# Antibody Fv variants against a Hymenobacter four helix bundle protein

A helical surface that mixes charged and nonpolar side chains poses a problem of balance: a binder must displace water from the nonpolar groups without leaving nearby charges buried and unpaired. Here the target was a four helix bundle protein from Hymenobacter, possibly a single domain of it, and the binder was an antibody Fv. All effects on binding described below, and the structures behind them, were computed rather than measured in a laboratory.

Target sequence: MANGGAKADNPVVRLSFELALAVLAYVEELEAGRRYVVARQLLRCGTSVGANVREAQHAESRADFVHKCKIAAKEAEETDYWLQLYQHAPAYPTPPAPLTETLLSVRRLLARIIISSKANAA

Starting Fv: VH: QVQLVQSGAEVKKPGASVKVSCKASGYTFTRYYMNWMRQAPGQGLEWMGWINSNHGFTTYADKFQGRVTFTLDTSISTAYMELSRLRSDDTAVYYCARLVTKGDSKYSDKWGQGTLVTVSS VL: DVVMTQSPLSLPVTLGQPASISCRSSQSLVDDAGDISLHWYLQKPGQSPQLLIYLGSNRAWGVPDRFSGSGSGTDFTLKISRVEAEDVGVYYCMQSNLFSITFGQGTKLEIK

In silico complex, binder last:
């Protein structure tokens, strides 16, 4: 499935959606190895990043926006924890670089957004 | 050994479409992005966009938005670029290249041999 | 959009002499991690481009140590300490960010 990029697309919305797609693909690898409990945990936190980013697009205030971005950031940190764990566990398929690098980009982008939004509110 | 082998040269008339294939070997196709560039005769390199070879998420350069489509057939490790409504200034060599991701950066470490597309009446 | 400007566009060099190519960007190419998102390619006559330098200063596999990349922020330089006949071609700098790639115009290096 292809999603053509538009000029007006919000970067964090686009990246967090791409992250969710990458998580889905990696979850399929985990399920192929019968790691169903781990797959469910990763699926929840990894796709929740984009869900919360999308919810933040409908925020009623800057403070509400920052709050929803912080929730997305917490989900991204949990996702990072699990992926780092699998990367060092020899019995698990290694997370592909596009997945882990996209997650890193999303985490950095969310941090910048949160910091910038707080500074502007002051 | 990483190889990207592109389809052969094509001659097209204005208004037609062209579809260039790029077959990858020597690496896990679905773990990278595929990059697309072109180079008009005597000119520099021009970026067209990229596609993630696993899930197909695309980014197109603004200039080509609406005319270019990237697709995949992962069963044969092949990426495709289709450019529609061709004009004479679309005459160029078109390249695919494997795209490596590091942080927010991406760079192409292996390039296909290029595909000459000539658009003439 | 990021604008990349190379200079010179034409670089005639005597064999064995050093060469230097400049690339300037309209925006900083240093990301939040401190990584430099600037890369250099060589296109030899009749060939596809090949990666020379990635992430500012890292030589790609098989690239001789007479090639070096340096710079930060918006100003970057590719240096060749001693030009050899095989170095002839067009050199491109390239920036990448989350959603785009931009090439410089190219610098044609020739032996005079």
């Amino acid at each position: 499935m292809a999603n053509g990029g538009a000029k007006a697309d919000n970067p964090v919305v686009r990246l967090s959606f791409e992250l969710a797609l990458a998580v889905l693909a990696y979850v399929e690898e985990l399920e192929a190895g019968r790691r169903y409990v781990v797959a469910r945990q990763l699926l929840r936190c990894g796709t929740s990043v984009g869900a919360n980013v999308r919810e933040a697009q409908h925020a009623e205030s800057r403070a509400d926006f920052v709050h929803k971005c912080k929730i997305a950031a917490k989900e991204a940190e949990e996702t990072d924890y699990w992926l780092q764990l699998y990367q060092h566990a020899p019995a698990y398929p290694t997370p592909p670089a596009p997945l882990t690098e996209t997650l890193l980009s999303v985490r950095r982008l969310l941090a910048r957004i949160i910091i910038s939004s707080k500074a502007n509110a002051a | 050994q990483v190889q990207l082998v592109q389809s052969g040269a094509e001659v097209k008339k204005p208004g037609a479409s062209v579809k260039v294939s790029c077959k990858a070997s020597g690496y896990t196709f679905t773990r990278y992005y595929m990059n697309w560039m072109r180079q008009a005769p005597g000119q520099g390199l021009e970026w067209m966009g990229w596609i993630n070879s696993n899930h197909g998420f695309t980014t197109y350069a603004d200039k080509f938005q609406g005319r270019v489509t990237f697709t995949l057939d992962t069963s044969i490790s092949t990426a495709y670029m289709e450019l529609s409504r061709l004009r004479s200034d679309d005459t160029a060599v078109y390249y695919c290249a494997r795209l490596v991701t590091k942080g927010d950066s991406k760079y192409s470490d292996k390039w296909g041999q290029g595909t000459l597309v000539t658009v003439s009446s | 959009d990021v604008v990349m400007t190379q200079s010179p566009l034409s670089l005639p060099v005597t064999l064995g002499q050093p060469a230097s190519i400049s690339c300037r960007s309209s925006q900083s190419l240093v990301d939040d991690a401190g990584d430099i998102s600037l890369h250099w390619y060589l296109q030899k006559p009749g060939q596809s481009p090949q990666l020379l330098i990635y992430l500012g200063s890292n030589r790609a596999w098989g690239v001789p140590d007479r090639f070096s990349g340096s710079g930060s922020g918006t100003d970057f330089t590719l240096k060749i300490s001693r030009v050899e006949a095989e170095d002839v071609g067009v050199y491109y700098c390239m920036q990448s960010n989350l959603f785009s790639i931009t090439f410089g115009q190219g610098t044609k290096l020739e032996i005079k």

HC and LC mark residues of the binder's heavy and light chains, numbered sequentially along each chain rather than by an antibody scheme. At each step, a variant was ranked against the current lead, the best design up to that point.

## HC CDR3 and the CDR1 loops

In step 1, HC D104L lowered predicted affinity. The edit exchanged a CDR3 carboxylate for a nonpolar side chain. Neither this variant nor the starting Fv could be placed reliably on the target, so no contact could account for the difference.

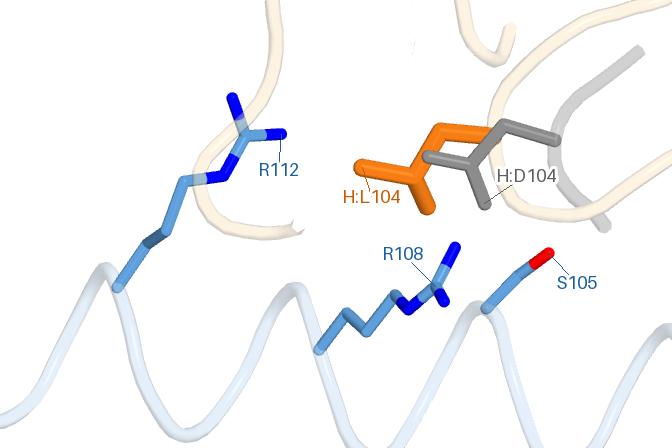
HC D104L with target S105, R108 and R112, showing the old side chain in gray, the new one in orange and target residues in blue. Each close-up shows one of several predicted models, with close polar atoms joined by dashes; the description keeps to bonds found in a majority of the models.

Step 2 combined HC Y32P, HC G103P and LC D31G, and predicted affinity fell. Prolines restrict the backbone, while glycine loosens it, so loop shape may have changed. The binding geometry stayed uncertain, and the three effects could not be separated.

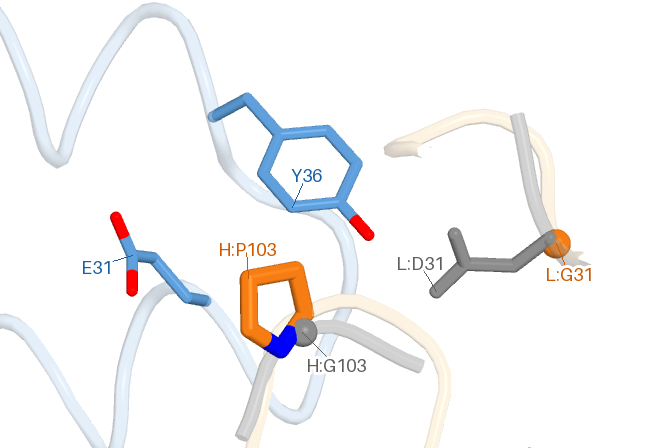
HC G103P and LC D31G with target E31 and Y36, the old binder superimposed on the new pose.

With HC K102I in step 3, predicted affinity was lower than for the starting Fv. A branched hydrocarbon replaced a positive charge in CDR3, without yielding a dependable model of the complex.

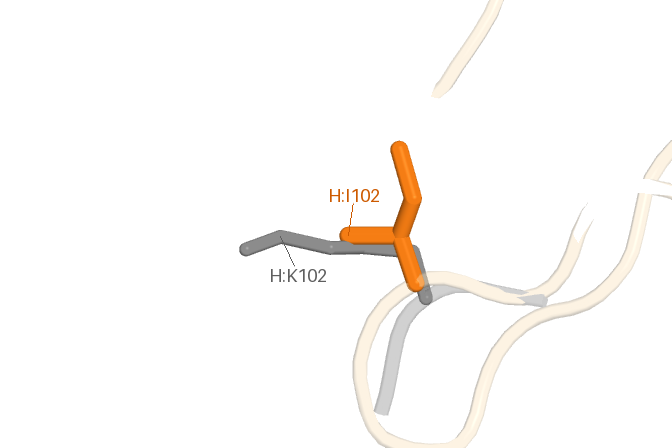
HC K102I, with the old binder superimposed on the new pose and no target residue near enough to draw.

Step 4, HC G103R, was expected to reduce affinity. It put a long, cationic side chain where CDR3 had none, but its partners on the target could not be assigned.

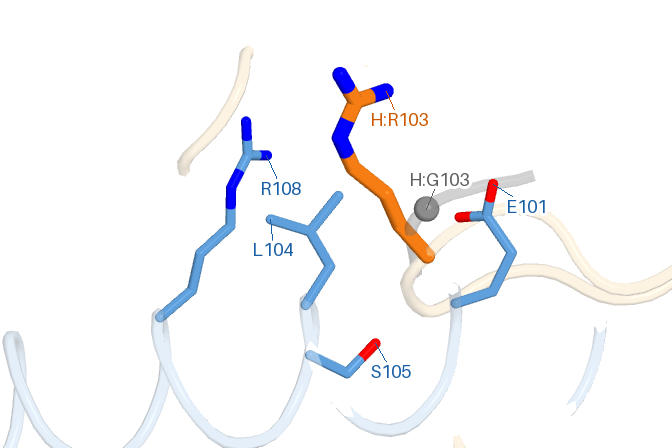
HC G103R with target E101, L104, S105 and R108.

HC R31S followed in step 5, and predicted affinity fell. This CDR1 position lost its charge and most of its reach, although the complex was too uncertain to show whether either mattered.

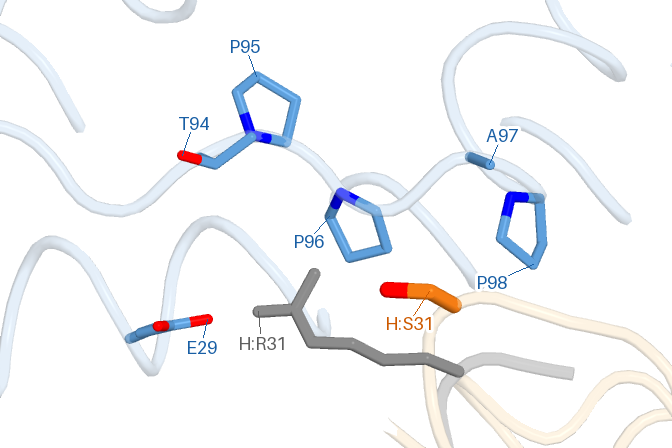
HC R31S with target E29 and T94 through P98.

In step 6, HC G103Y gave lower predicted affinity, again without a reliable pose. Since arginine had also fared poorly here, the position may have depended on the small size or backbone freedom of glycine. The starting Fv remained the current lead.

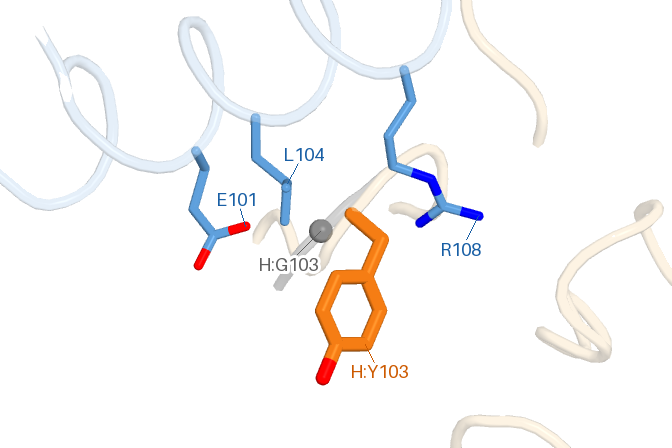
HC G103Y with target E101, L104 and R108.

## HC CDR2 and the target's N-terminal region

Step 7 introduced HC H55V, and predicted affinity rose sharply. The Fv now adopted a well-defined pose, with the valine resting against target L21 and A22. A compact aliphatic group plausibly suited this nonpolar stretch of helix better than the larger, more polar imidazole. The variant became the current lead.

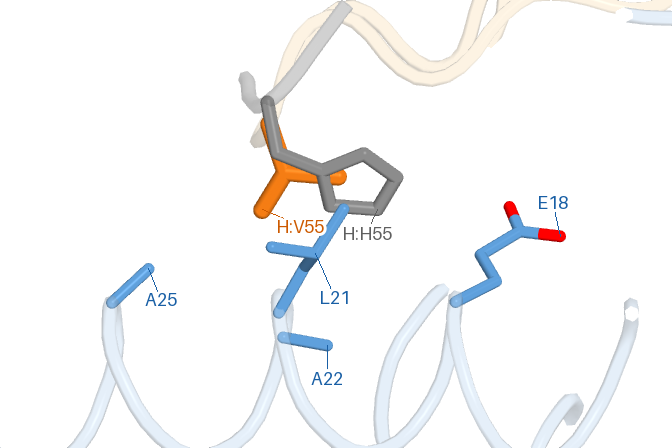
HC H55V with target E18, L21, A22 and A25.

HC T58K, in step 8, left predicted affinity essentially unchanged and was not kept. Both threonine and lysine hydrogen-bonded to target R14 through their backbone, which probably explained why the side chain mattered little.

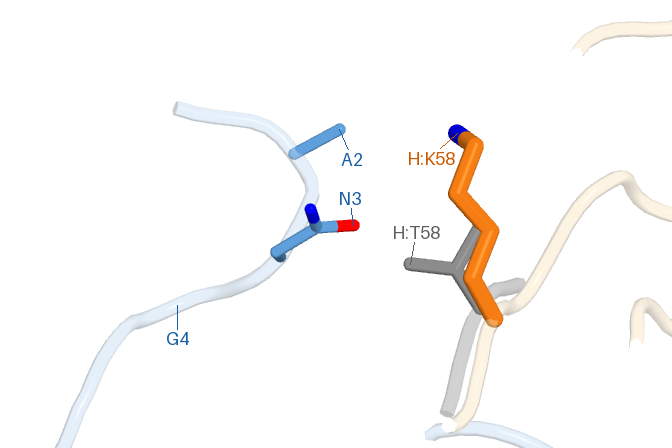
HC T58K with target A2, N3 and G4.

In step 9, HC F57W, T59L and D104T together were expected to reduce affinity greatly. In the current lead, HC F57 lay against target R14, F17, E18 and L21, and HC T59 hydrogen-bonded to target R14. HC D104 formed a hydrogen bond with target S105 and a salt bridge with target R108. The variant had no reliable pose and was dropped. The larger ring, the lost hydroxyl or the lost charge could each have contributed.

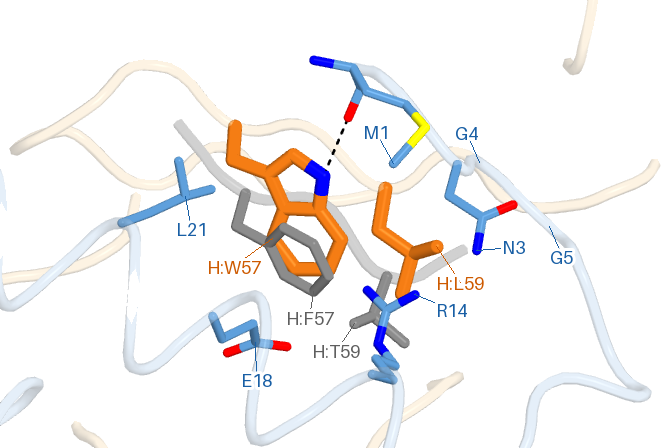
HC F57W and T59L with target residues including G4, R14, E18 and L21.

## HC CDR1 and the other binding loops

Step 10, HC R31N, gave higher predicted affinity and was carried forward. The arginine had contacted target P96 and hydrogen-bonded to the backbone of target T94, whereas the asparagine only grazed target P96, A97 and P98. These local contacts did not explain the gain. Elsewhere, HC D104 acquired a salt bridge with target R112, perhaps through a small shift of the Fv. Shortening alone was a doubtful explanation, as serine had been unfavorable here in the starting Fv.

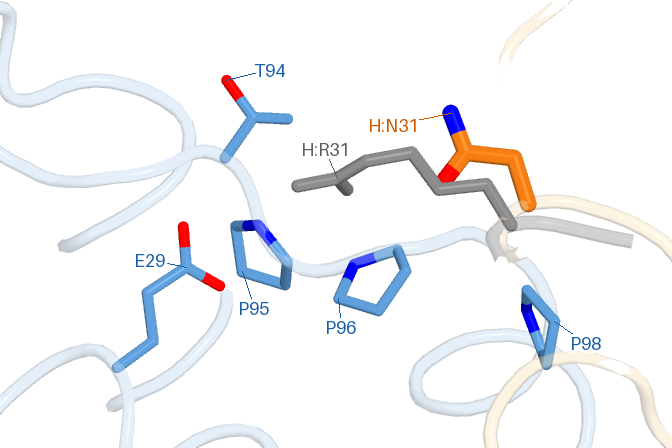
HC R31N with target E29, T94, P95, P96 and P98.

Step 11 joined HC T58I, HC G103R and LC N97D; predicted affinity fell, and the set was discarded. The backbone of HC 58 exchanged its hydrogen bond to target R14 for one to the backbone of target G4, while LC 97 made no lasting contact in either form. HC R103 kept the backbone hydrogen bonds to target E101 and S105 and reached target L104, but brought its positive charge near target R108. That repulsion may have outweighed the added contacts, including those of HC N31 with target P96 and A97, although this step did not isolate it.

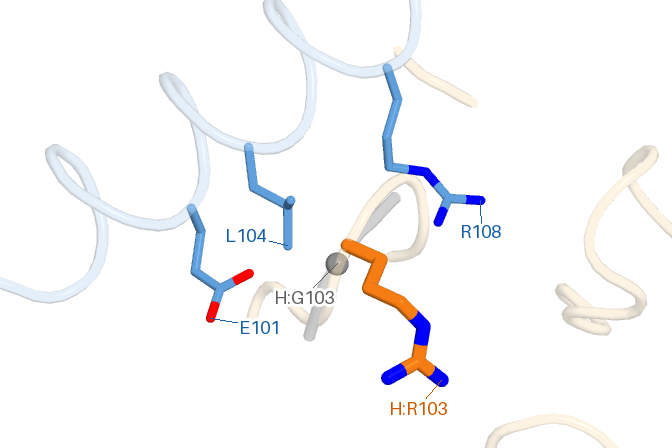
HC G103R with target E101, L104 and R108.

HC T58I alone, in step 12, made no appreciable difference to predicted affinity and was not retained. The backbone hydrogen bond to target R14 persisted. This suggested that the preceding loss arose from the other two edits or from the combination.

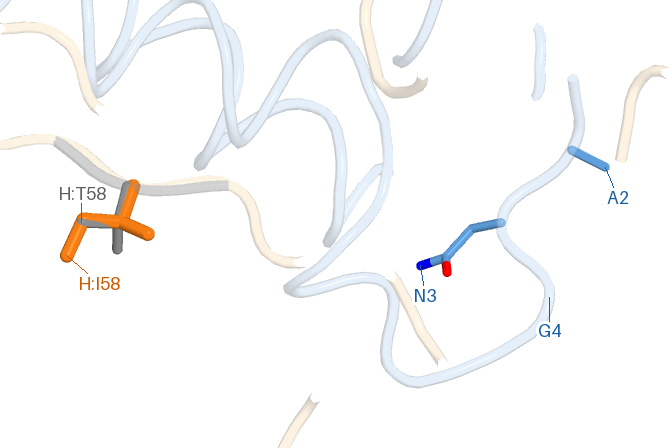
HC T58I with target A2, N3 and G4.

With HC T30I, N52V and T101I in step 13, predicted affinity was much lower, and the current lead stood. HC 30 only brushed target P96 and P98 before and after, and HC I101 added target P98 to the existing contact with target E101. HC V52, however, could not replace the asparagine's hydrogen bond to target E18. Packing of HC N54 against target P98 and of HC V55 against target A22 also disappeared, though HC D104 gained a backbone hydrogen bond to target S105. Depriving the glutamate of a donor was a plausible but unproven cause.

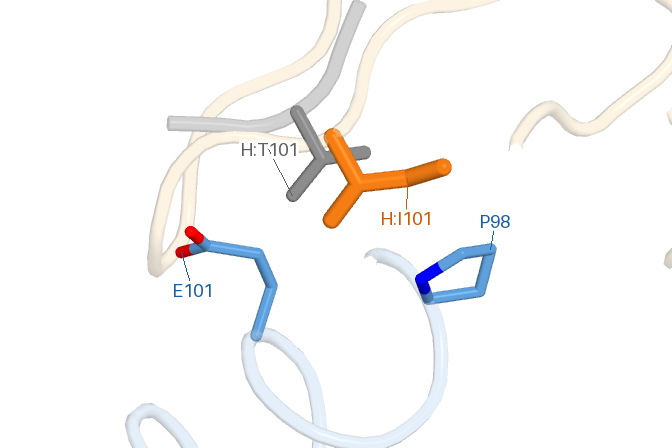
HC T101I with target P98 and E101.

## HC CDR2, HC CDR3 and the LC loops

In step 14, HC N54Y was expected to enhance affinity. The asparagine had packed only against target P98. The tyrosine kept that contact, extended across target A22, A25, Y26 and P96, and hydrogen-bonded to target E29 and the backbone of target Y26. Its ring appeared to fill the space between two segments of the target while offering a hydroxyl to nearby polar groups. The edit entered the current lead.

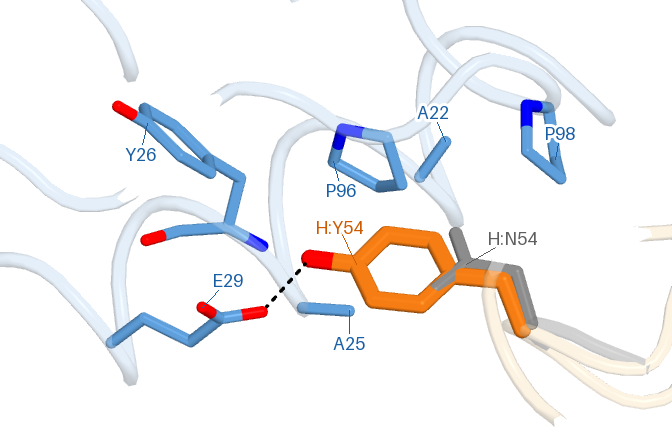
HC N54Y with target A22, A25, Y26, E29, P96 and P98.

Step 15 combined HC T101P with LC A33F and F99M, and predicted affinity rose. HC P101 contacted target A97 as well as E101. LC F33 lay against target R108, which the alanine had scarcely reached, and LC 99 shifted from target P11 and L15 to target D9, P11 and R14. LC D35 gained a salt bridge to target R108 as HC D104 lost its own, and LC D32 lost one to target R112. Aromatic rings often pair well with arginine, but no single edit could be credited. All three were kept.

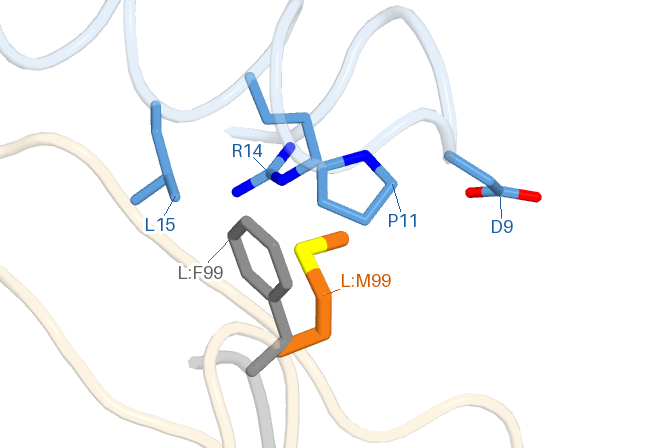
LC F99M with target D9, P11, R14 and L15.

After HC V55M in step 16, predicted affinity fell steeply. Methionine still contacted target L21 and A22 and also reached target E18, but HC Y33 lost its packing against that glutamate. Taken with the poor showing of histidine, this suggested a tight site where larger side chains disturbed their neighbors. Valine was retained.

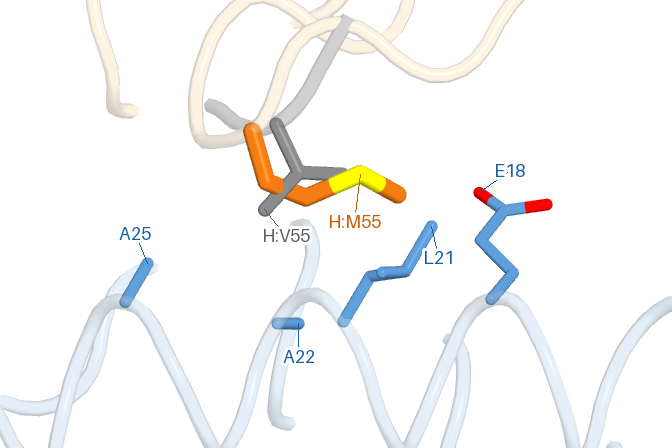
HC V55M with target E18, L21, A22 and A25.

In step 17, HC T58W left predicted affinity about the same and was not adopted. The backbone still bonded to target R14, and the indole added contacts with target M1 and G4. These may have been worth little because chain termini are often mobile.

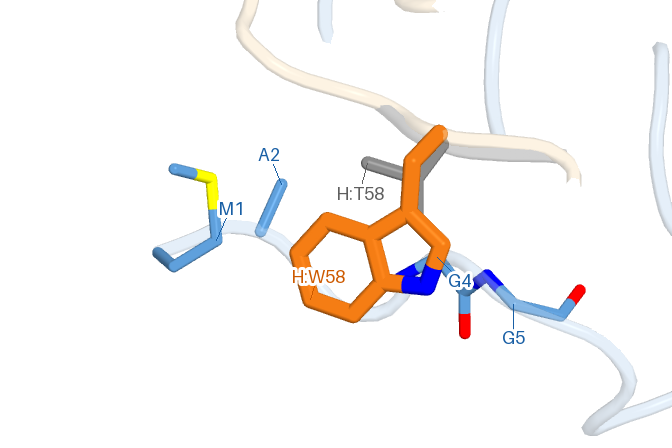
HC T58W with target M1, A2, G4 and G5.

## The whole interface

The best design was the variant from step 15, carrying HC R31N, N54Y, H55V and T101P with LC A33F and F99M. Its predicted affinity was far higher than that of the starting Fv, and its interface was modelled with confidence.

Final Fv: VH: QVQLVQSGAEVKKPGASVKVSCKASGYTFTNYYMNWMRQAPGQGLEWMGWINSYVGFTTYADKFQGRVTFTLDTSISTAYMELSRLRSDDTAVYYCARLVPKGDSKYSDKWGQGTLVTVSS VL: DVVMTQSPLSLPVTLGQPASISCRSSQSLVDDFGDISLHWYLQKPGQSPQLLIYLGSNRAWGVPDRFSGSGSGTDFTLKISRVEAEDVGVYYCMQSNLMSITFGQGTKLEIK

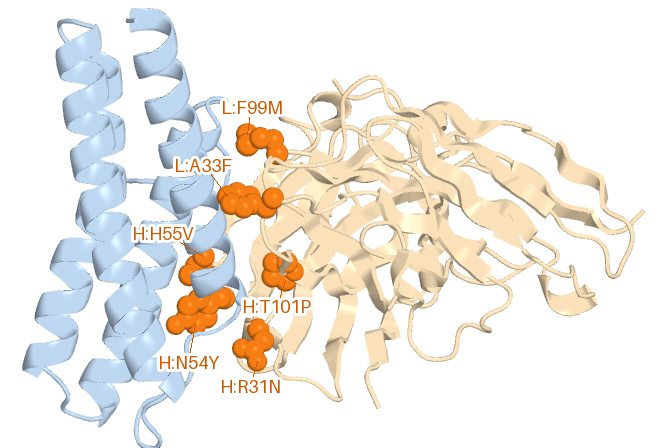
The final complex, with the target in pale blue, the binder in pale orange and side chains that differ from the start as orange spheres.

The predictions favored a close fit of HC CDR2 to the target's N-terminal helix: a small aliphatic residue at HC 55 against target L21 and A22, and tyrosine at HC 54 spanning toward target P96 and P98. Beside these, the best design kept phenylalanine at HC 57, hydrogen-bond donors at HC Y33 and N52 for target E18, and a hydroxyl at HC T59 for target R14.

On the other side of the site, the favored arrangement matched target R108 with the carboxylates of LC D31 and D35, and target R112 with HC D104. Glycine at HC 103 offered its backbone to target E101 and S105. LC L98 covered target L15 and L109, while nonpolar HC P101, LC F33 and LC M99 were supported only as a set. Asparagine was preferred to arginine at HC 31, and HC 58 tolerated varied side chains without benefit.

The predictions argued against larger residues at HC 55 or HC 103, and against hydrophobic replacements for HC K102 or D104. With less certainty, because those edits came in combinations, they also disfavored enlarging HC F57 or removing the polar partners of target E18 and R14.